Q: The target is a bacterial acetyltransferase of the GNAT family, with this sequence: MSAERYVELALDPMSRVTLRPMTDADRPFLERLYASTREEELRPVPWSDAQKTAFLASQYALQHAHYQQHYDGARFDVIEEDGAPIGRLYLSRGEREIRIVDIALIPSHRGRGIGASLIERVIARARKEGASVTIHVERNNPALRLYERLGFRVEEDRGVYLFLAHSAGRA

The starting minibinder is: MRELTPDEKLAEWHYHRLALVREFNTRPDVTPEDREMYDEVMEIPPEDFDRFREAYDRFIERLRRR

Folding the sequences together gives this model.
């Protein structure tokens, strides 16, 4: 029962990229990672760096609380390269669906194919389970072209964000 | 009109809250009353999304009248 939302990914054993469950000790990293995805939006705000950091930490805390409330039993991982944290990958299994709750990499590790490789592994797992893969992506997210290249299609356009799905194992 | 899921509400809340921070804190013409309304909107958590959207929409309309 506790593993109903659990998703296990099979990664290439020769890969330098690994996944491990997040712990409370990861919070400073996860706050910095979250901030790296939002800090450009705060660039014009005439706040000190400390004020921006505190605001983004509070935003992370609220997002984290939301995820804990709604995804109990899901697989929330830190992405590591050679043992160093470089991102997060949060997956939740539903009925014939694997939802990508969140995926992010620190700026230095974007654009290297790491995200694409991980998403391909999620698709492969969904194929084995007869499931689709879903994600919500903000309209201006630069990764939209990547999702389209990997076979995701826009299922709903909600203005601020798009709901994307890959048929995977339901094709 | 279909009802938003919790994740969709969180996404809209994040987007609009950040947009409000940016818009409000870069304006030169804010009043003490504007600050009070801004603070009220910013205290609304994502779990109370309907209240957040109503308060956000009202505050944005007020700012646009200027």
């Amino acid at each position: 029962m506790s593993a109903e939302r659990y998703v296990e990914l099979a990664l290439d054993p020769m890969s330098r990229v690994t996944l491990r469950p997040m712990t409370d000790a990861d919070r400073p990293f996860l706050e910095r990672l979250y901030a790296s995805t939002r800090e450009e939006e705060l660039r014009p705000v005439p706040w000190s760096d400390a004020q921006k950091t505190a605001f983004l930490a509070s935003q992370y805390a609220l997002q984290h609380a939301h995820y804990q409330q709604h995804y109990d039993g899901a697989r929330f991982d830190v992405i590591e390269e050679d043992g160093a944290p470089i991102g997060r990958l949060y997956l939740s299994r539903g009925e014939r669906e694997i939802r990508i709750v969140d995926i992010a990499l620190i700026p230095s590790h974007r654009g290297r194919g790491i995200g694409a490789s991980l998403i391909e592994r999620v698709i492969a797992r969904a194929r084995k389970e007869g499931a689709s893969v879903t994600i919500h992506v903000e309209r201006n997210n630069p990764a939209l072209r990547l999702y389209e290249r990997l076979g995701f299609r826009v299922e709903e356009d909600r203005g601020v964000y798009l709901f994307l799905a890959h048929s995977a194992g339901r094709a | 009109m279909r009802e938003l899921t919790p994740d969709e509400k969180l996404a809209e809340w994040h987007y609009h809250r950040l947009a409000l921070v940016r818009e409000f804190n870069t304006r030169p013409d804010v009043t003490p009353e504007d600050r009070e309304m801004y603070d009220e909107v910013m205290e609304i958590p994502p779990e109370d999304f309907d209240r957040f959207r109503e308060a956000y929409d009202r505050f944005i309309e007020r700012l646009r009248r200027r």

A: All the structures and binding outcomes here are predictions from computed models of the complex, not measurements.

Q: Is the replacement L18V in the binder bad news for binding?

A: No, the prediction is neutral. L18, in the binder's first helix, rests against the target's R38 and F55. The smaller valine keeps F55 and trades R38 for E41, while the backbone of binder R2 gains a hydrogen bond to target R158. The starting design remains the baseline.

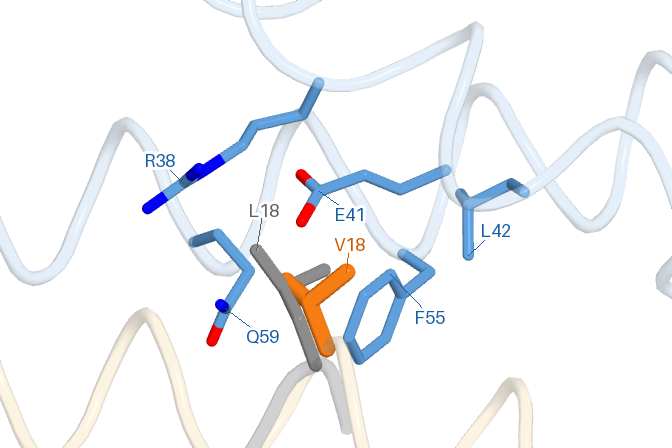
L18V near target R38, E41, L42, F55 and Q59, with the old side chain gray, the new one orange and target residues blue. Each close-up shows one of several predicted models, with close polar atoms joined by dashes; the text goes by what most predictions agree on, which may be fewer bonds.

Q: Does a mutant with E12H and R22K retain, exceed or fall short of the baseline's binding?

A: It is predicted to retain it. In the first helix, histidine 12 gives up glutamate's contact with target Y161, but lies against V160 and hydrogen bonds to the backbone of R158. Lysine 22 only grazes target E41 and V45, where arginine leaned on E41. Binder E8 gains a salt bridge to target R158, and binder L18 loses target F55. Gains and losses may cancel, and neither replacement is kept.

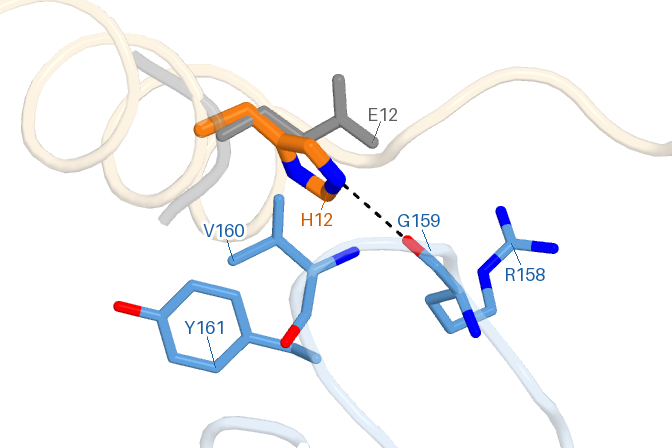
E12H beside target R158, G159, V160 and Y161.

Q: Could N25I strengthen the binder's hold on the target?

A: No, it is predicted to reduce binding. N25, late in the first helix, sits against target W47. Isoleucine keeps that contact and adds the target's V45 and P46, but binder T26 loses target P44. The branched side chain may shift how the helix meets this loop, though the contacts don't clearly explain the drop. N25 stays.

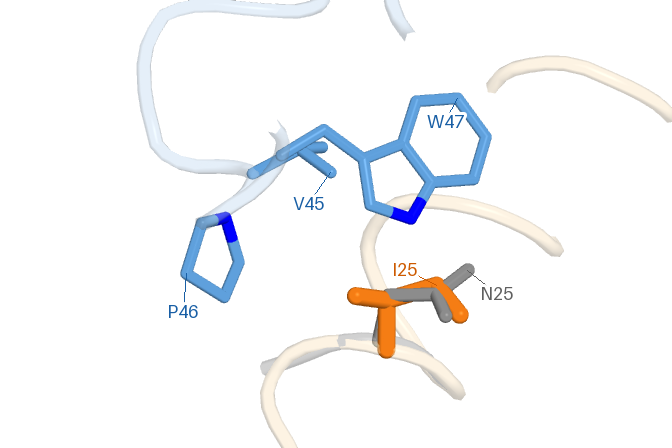
N25I beside target V45, P46 and W47.

Q: Is binding preserved, improved or reduced following L18F?

A: Improved, in the prediction. Leucine reaches the target's R38 and F55, while phenylalanine also reaches E41, L42, L56 and Q59. The larger ring probably fills a hollow between target helices, lined by hydrophobic residues and the nonpolar stems of polar ones. This mutant becomes the baseline.

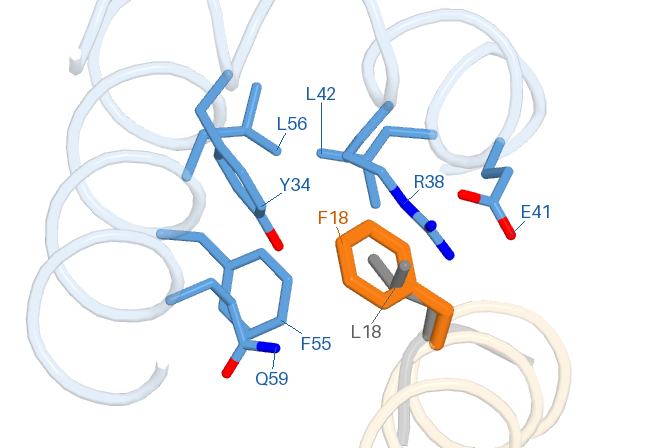
L18F among target Y34, R38, E41, L42, F55, L56 and Q59.

Q: Is the L4D mutant worth pursuing?

A: Not for binding, which is predicted to be unchanged. L4, in the loop before the first helix, only brushes target R158, and aspartate forms a salt bridge with it. An ion pair at the edge of an interface competes with water, which may be why it earns little. L4 stays.

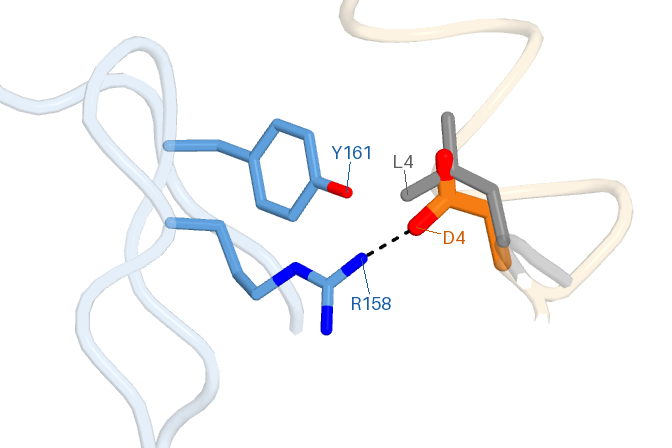
L4D near target R158 and Y161.

Q: Is E47L bad news for binding?

A: No, it is neutral in the model. The binder's E47 lies in a loop and makes only glancing contact with target H66 and Q69. Leucine settles against Q69 and H70, but this polar patch probably offers little reward for a hydrophobic side chain. The baseline stands.

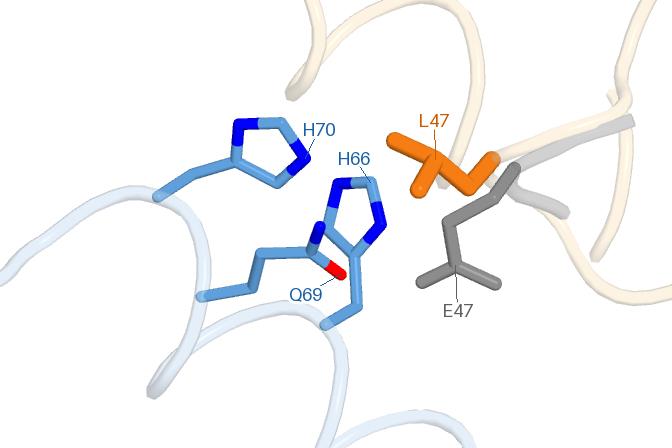
E47L near target H66, Q69 and H70.

Q: Does the D7N mutant retain, exceed or fall short of the baseline's binding?

A: It is expected to retain it. D7, early in the first helix, hydrogen bonds to target H66 and Y71 and forms a salt bridge with R99. Uncharged asparagine keeps only the hydrogen bond and packing with Y71. That suggests the negative charge is dispensable, but with no gain, D7 stays.

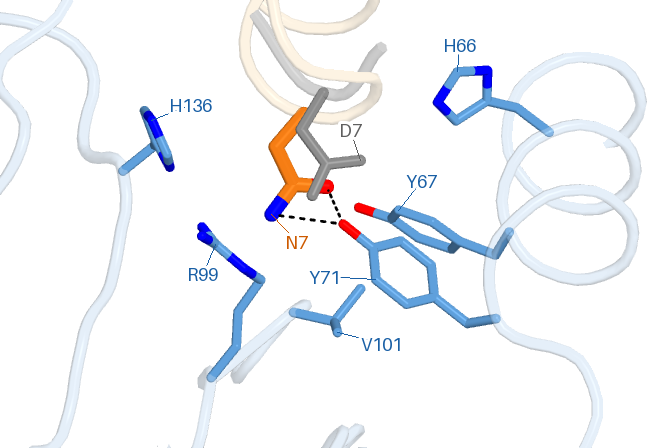
D7N among target H66, Y67, Y71, R99, V101 and H136.

Q: Could E8Y boost binding?

A: No, it is expected to weaken it. E8, in the first helix, lies against target H136 and hydrogen bonds to it, despite the like charge of target E156 nearby. Tyrosine removes that repulsion and rests on R158 and Y161, but loses H136. The polar link to that histidine seems worth more than the new packing, and E8 is kept.

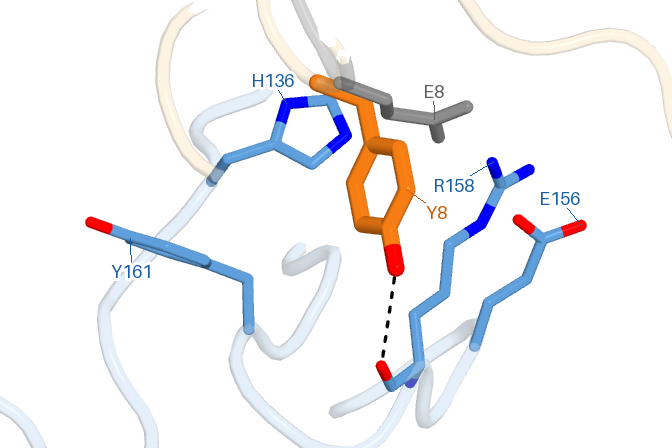
E8Y near target H136, E156, R158 and Y161.

Q: Is binding preserved, improved or reduced following L20A?

A: Preserved, according to the model. Neither leucine nor alanine at this first-helix position makes lasting contact with the target, so trimming it plausibly costs little. Binder R22 stops leaning on target E41, with no evident penalty. The baseline is unchanged.

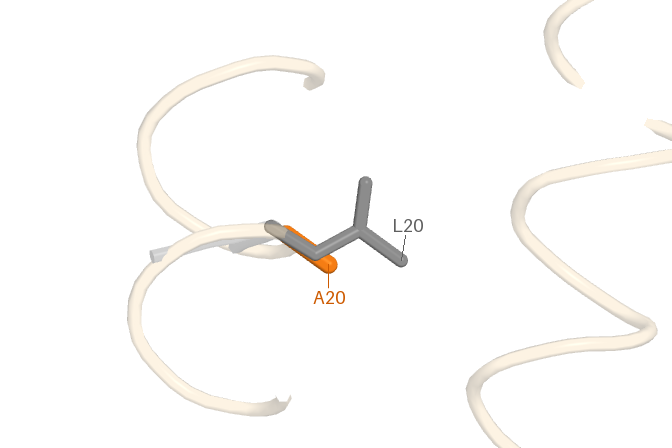
L20A, with no target residue close enough to be drawn.

Q: Is the H14Q mutant worth pursuing?

A: Yes, it is predicted to bind better. H14, midway along the first helix, touches and hydrogen bonds to target Y34 and R38. Glutamine still touches both but keeps only the bond to Y34, and binder L10 gains contact with target Q63. A flexible amide may fit this polar spot more easily than a rigid ring, though the contacts alone don't account for the gain. Q14 joins F18 in the baseline.

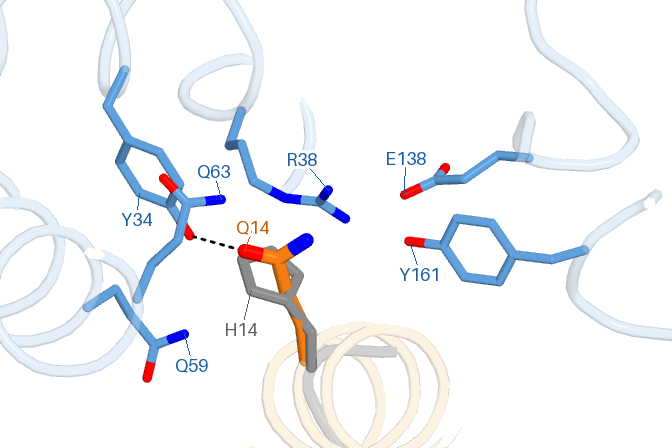
H14Q among target Y34, R38, Q59, Q63, E138 and Y161.

Q: Are L10G and E12V together bad news for binding?

A: Yes, predicted binding suffers. L10 nestles against the target's Q63, H66 and Y67, whereas glycine hardly reaches H66. Position 12 makes only faint contact with target Y161 before and after, and loses a faint one with R158. Binder M1 gains target R158, and binder D7 adds hydrogen bonds to target Y71 and H136, without making up the loss. Removing the leucine is a plausible cause, but glycine and valine are also both poorer helix formers than the residues they replace, so the blame can't be assigned. Both are dropped.

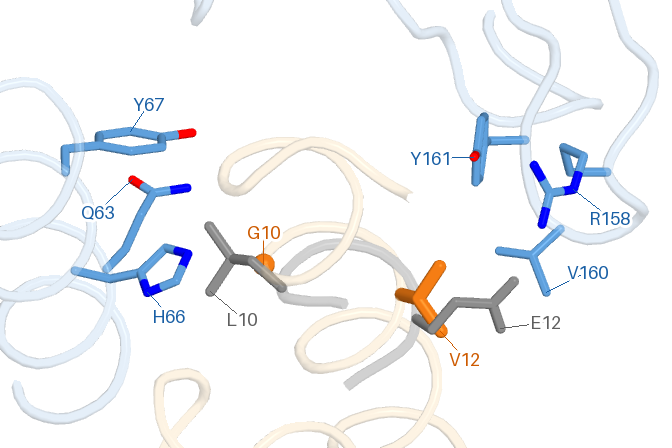
L10G and E12V near target Q63, H66, Y67, R158, V160 and Y161.

Q: Does the F18S mutant retain, exceed or fall short of the baseline's binding?

A: It falls short in the prediction. Serine exchanges all the ring's packing, including that on target L42, F55 and L56, for a hydrogen bond to E41. Binder R22 also loses its salt bridge to that glutamate, while gaining contact with target V45. Serine apparently offers too little in return for the vacated space, so F18 stays.

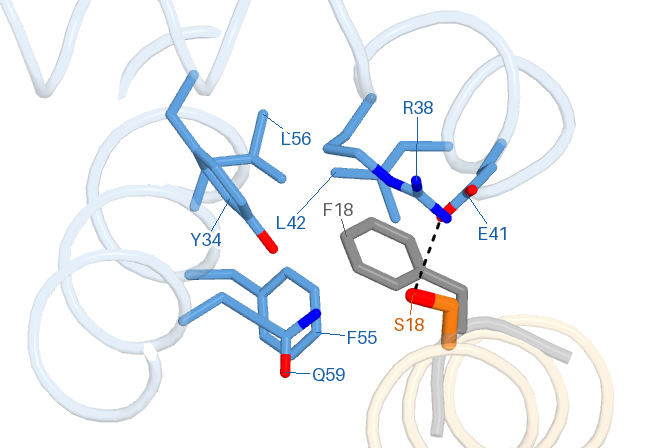
F18S among target Y34, R38, E41, L42, F55, L56 and Q59.

Q: Could F18D boost binding?

A: No, predicted binding stays level. Aspartate also gives up the ring's packing, but it forms a salt bridge with target R38 and a hydrogen bond to Q59, and binder R22 gains target V45 without losing its salt bridge. The site therefore seems to accept either a ring that fills it or an acid matched to its polar rim. F18 remains in the baseline.

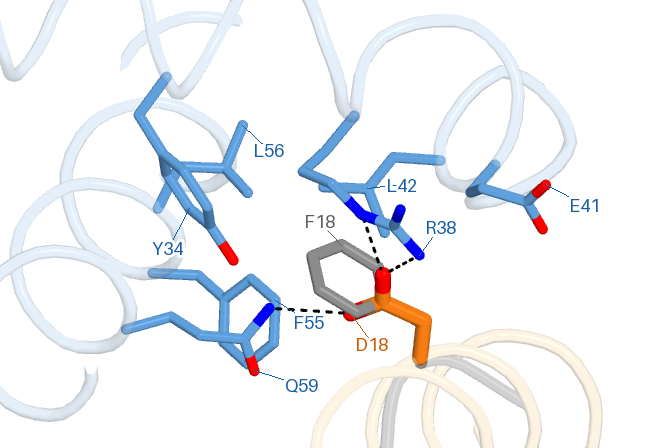
F18D among target Y34, R38, E41, L42, F55, L56 and Q59.

Q: Is binding preserved, improved or reduced following P6Q?

A: Preserved, as modelled. P6, at the start of the first helix, rests on target H70. Glutamine does the same and adds a hydrogen bond from its backbone to target H66. The extra bond brings no evident benefit, and P6 stays.

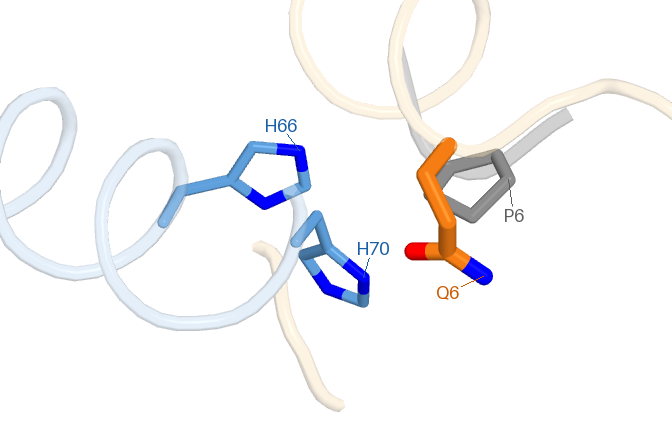
P6Q beside target H66 and H70.

Q: Is a mutant with W13Y and P46L, both in the binder, worth pursuing?

A: Yes, it is expected to bind better. W13, in the first helix, lies on target Q59 and L62, and tyrosine keeps only L62. The binder's loop residue P46 has no lasting target contact, but leucine there reaches L62 too. Binder L10 and Q14 also close on L62, and Q14 hydrogen bonds to the backbone of target Q59. In exchange, binder D7, L10 and Q14 lose packing with target R99, Y67 and R38, respectively. Burying the hydrophobic L62 from several sides is a plausible source of the gain, though neither replacement can be credited alone. Both enter the baseline.

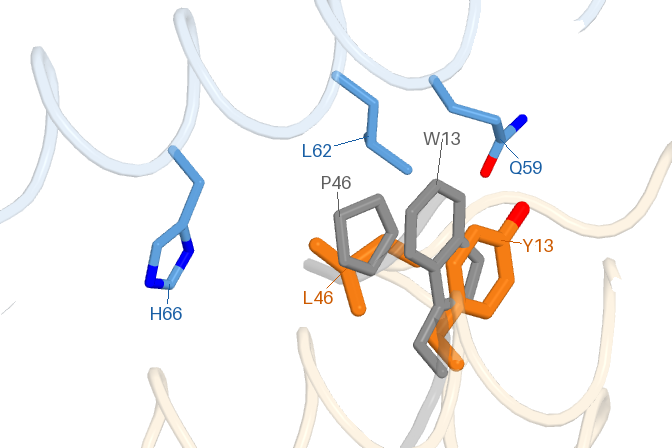
W13Y and P46L around target Q59, L62 and H66.

Q: Are D7H and A19E together bad news for binding?

A: No, the computed outcome is neutral. Histidine 7 loses aspartate's hydrogen bond to target H66, keeps the one to Y71, and lies against Y67, V101 and H136. Position 19, also in the first helix, stays clear of the target either way. Binder P6 and L46 pick up target H66, binder L10 regains target Y67, and binder E12 loses target V160. As with asparagine, keeping the Y71 bond may be enough at position 7. Neither replacement is kept.

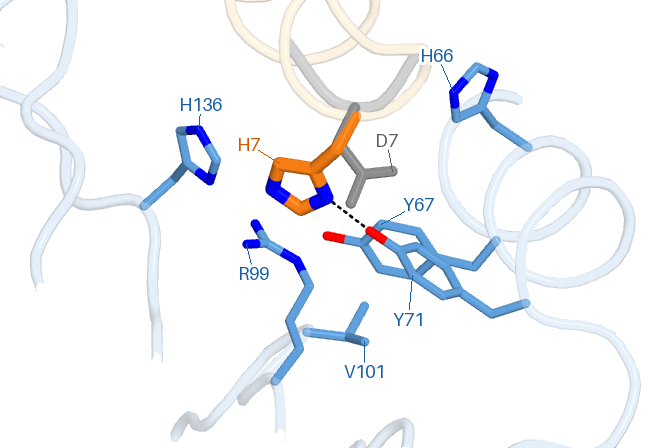
D7H among target H66, Y67, Y71, R99, V101 and H136.

Q: Does a mutant with R17K and R22K retain, exceed or fall short of the baseline's binding?

A: It is predicted to retain it. At position 17 of the first helix, arginine and lysine alike only skim target F55 and Q59. Lysine 22 keeps target V45 but loses arginine's packing and salt bridge with E41, so that ion pair appears dispensable here. The baseline stands.

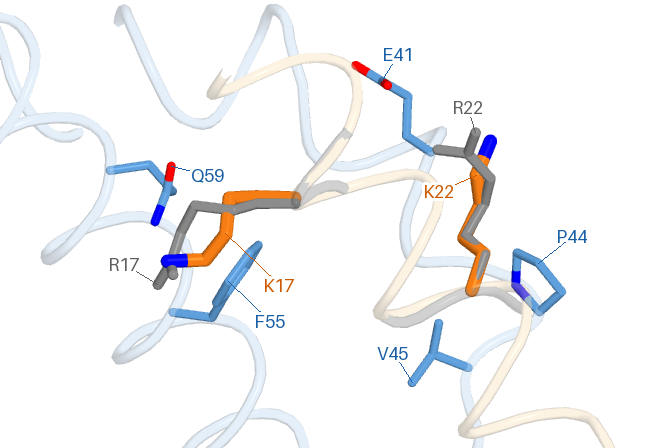
R17K and R22K near target E41, P44, V45, F55 and Q59.

Q: Which design is best overall?

A: The one carrying L18F, H14Q, W13Y and P46L, which is predicted to bind far better than the start, with a confidently modelled interface. Its sequence is: MRELTPDEKLAEYQYHRFALVREFNTRPDVTPEDREMYDEVMEIPLEDFDRFREAYDRFIERLRRR

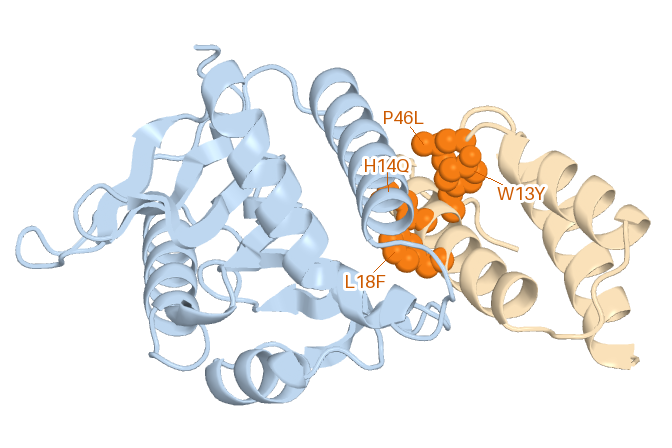
The whole final complex, with the target pale blue, the binder pale orange and side chains that differ from the start as orange spheres.

Q: What does this target want from a binder?

A: The predictions favor an interface carried mainly by the binder's first helix. At position 18 they favor phenylalanine against target L42, F55 and L56, with aspartate paired to R38 as a comparable alternative. At 14 they favor glutamine, hydrogen bonded to target Y34 and Q59. Around target L62 they favor a largely hydrophobic cluster of binder L10, Y13 and L46. Position 8 does better with glutamate bonded to target H136, while position 7 accepts varied polar side chains that reach target Y71.

They disfavor serine at 18, tyrosine at 8, isoleucine at 25, and glycine at 10 combined with valine at 12. Extra contacts at the margins, from positions 4, 6 and 47, bring no predicted gain.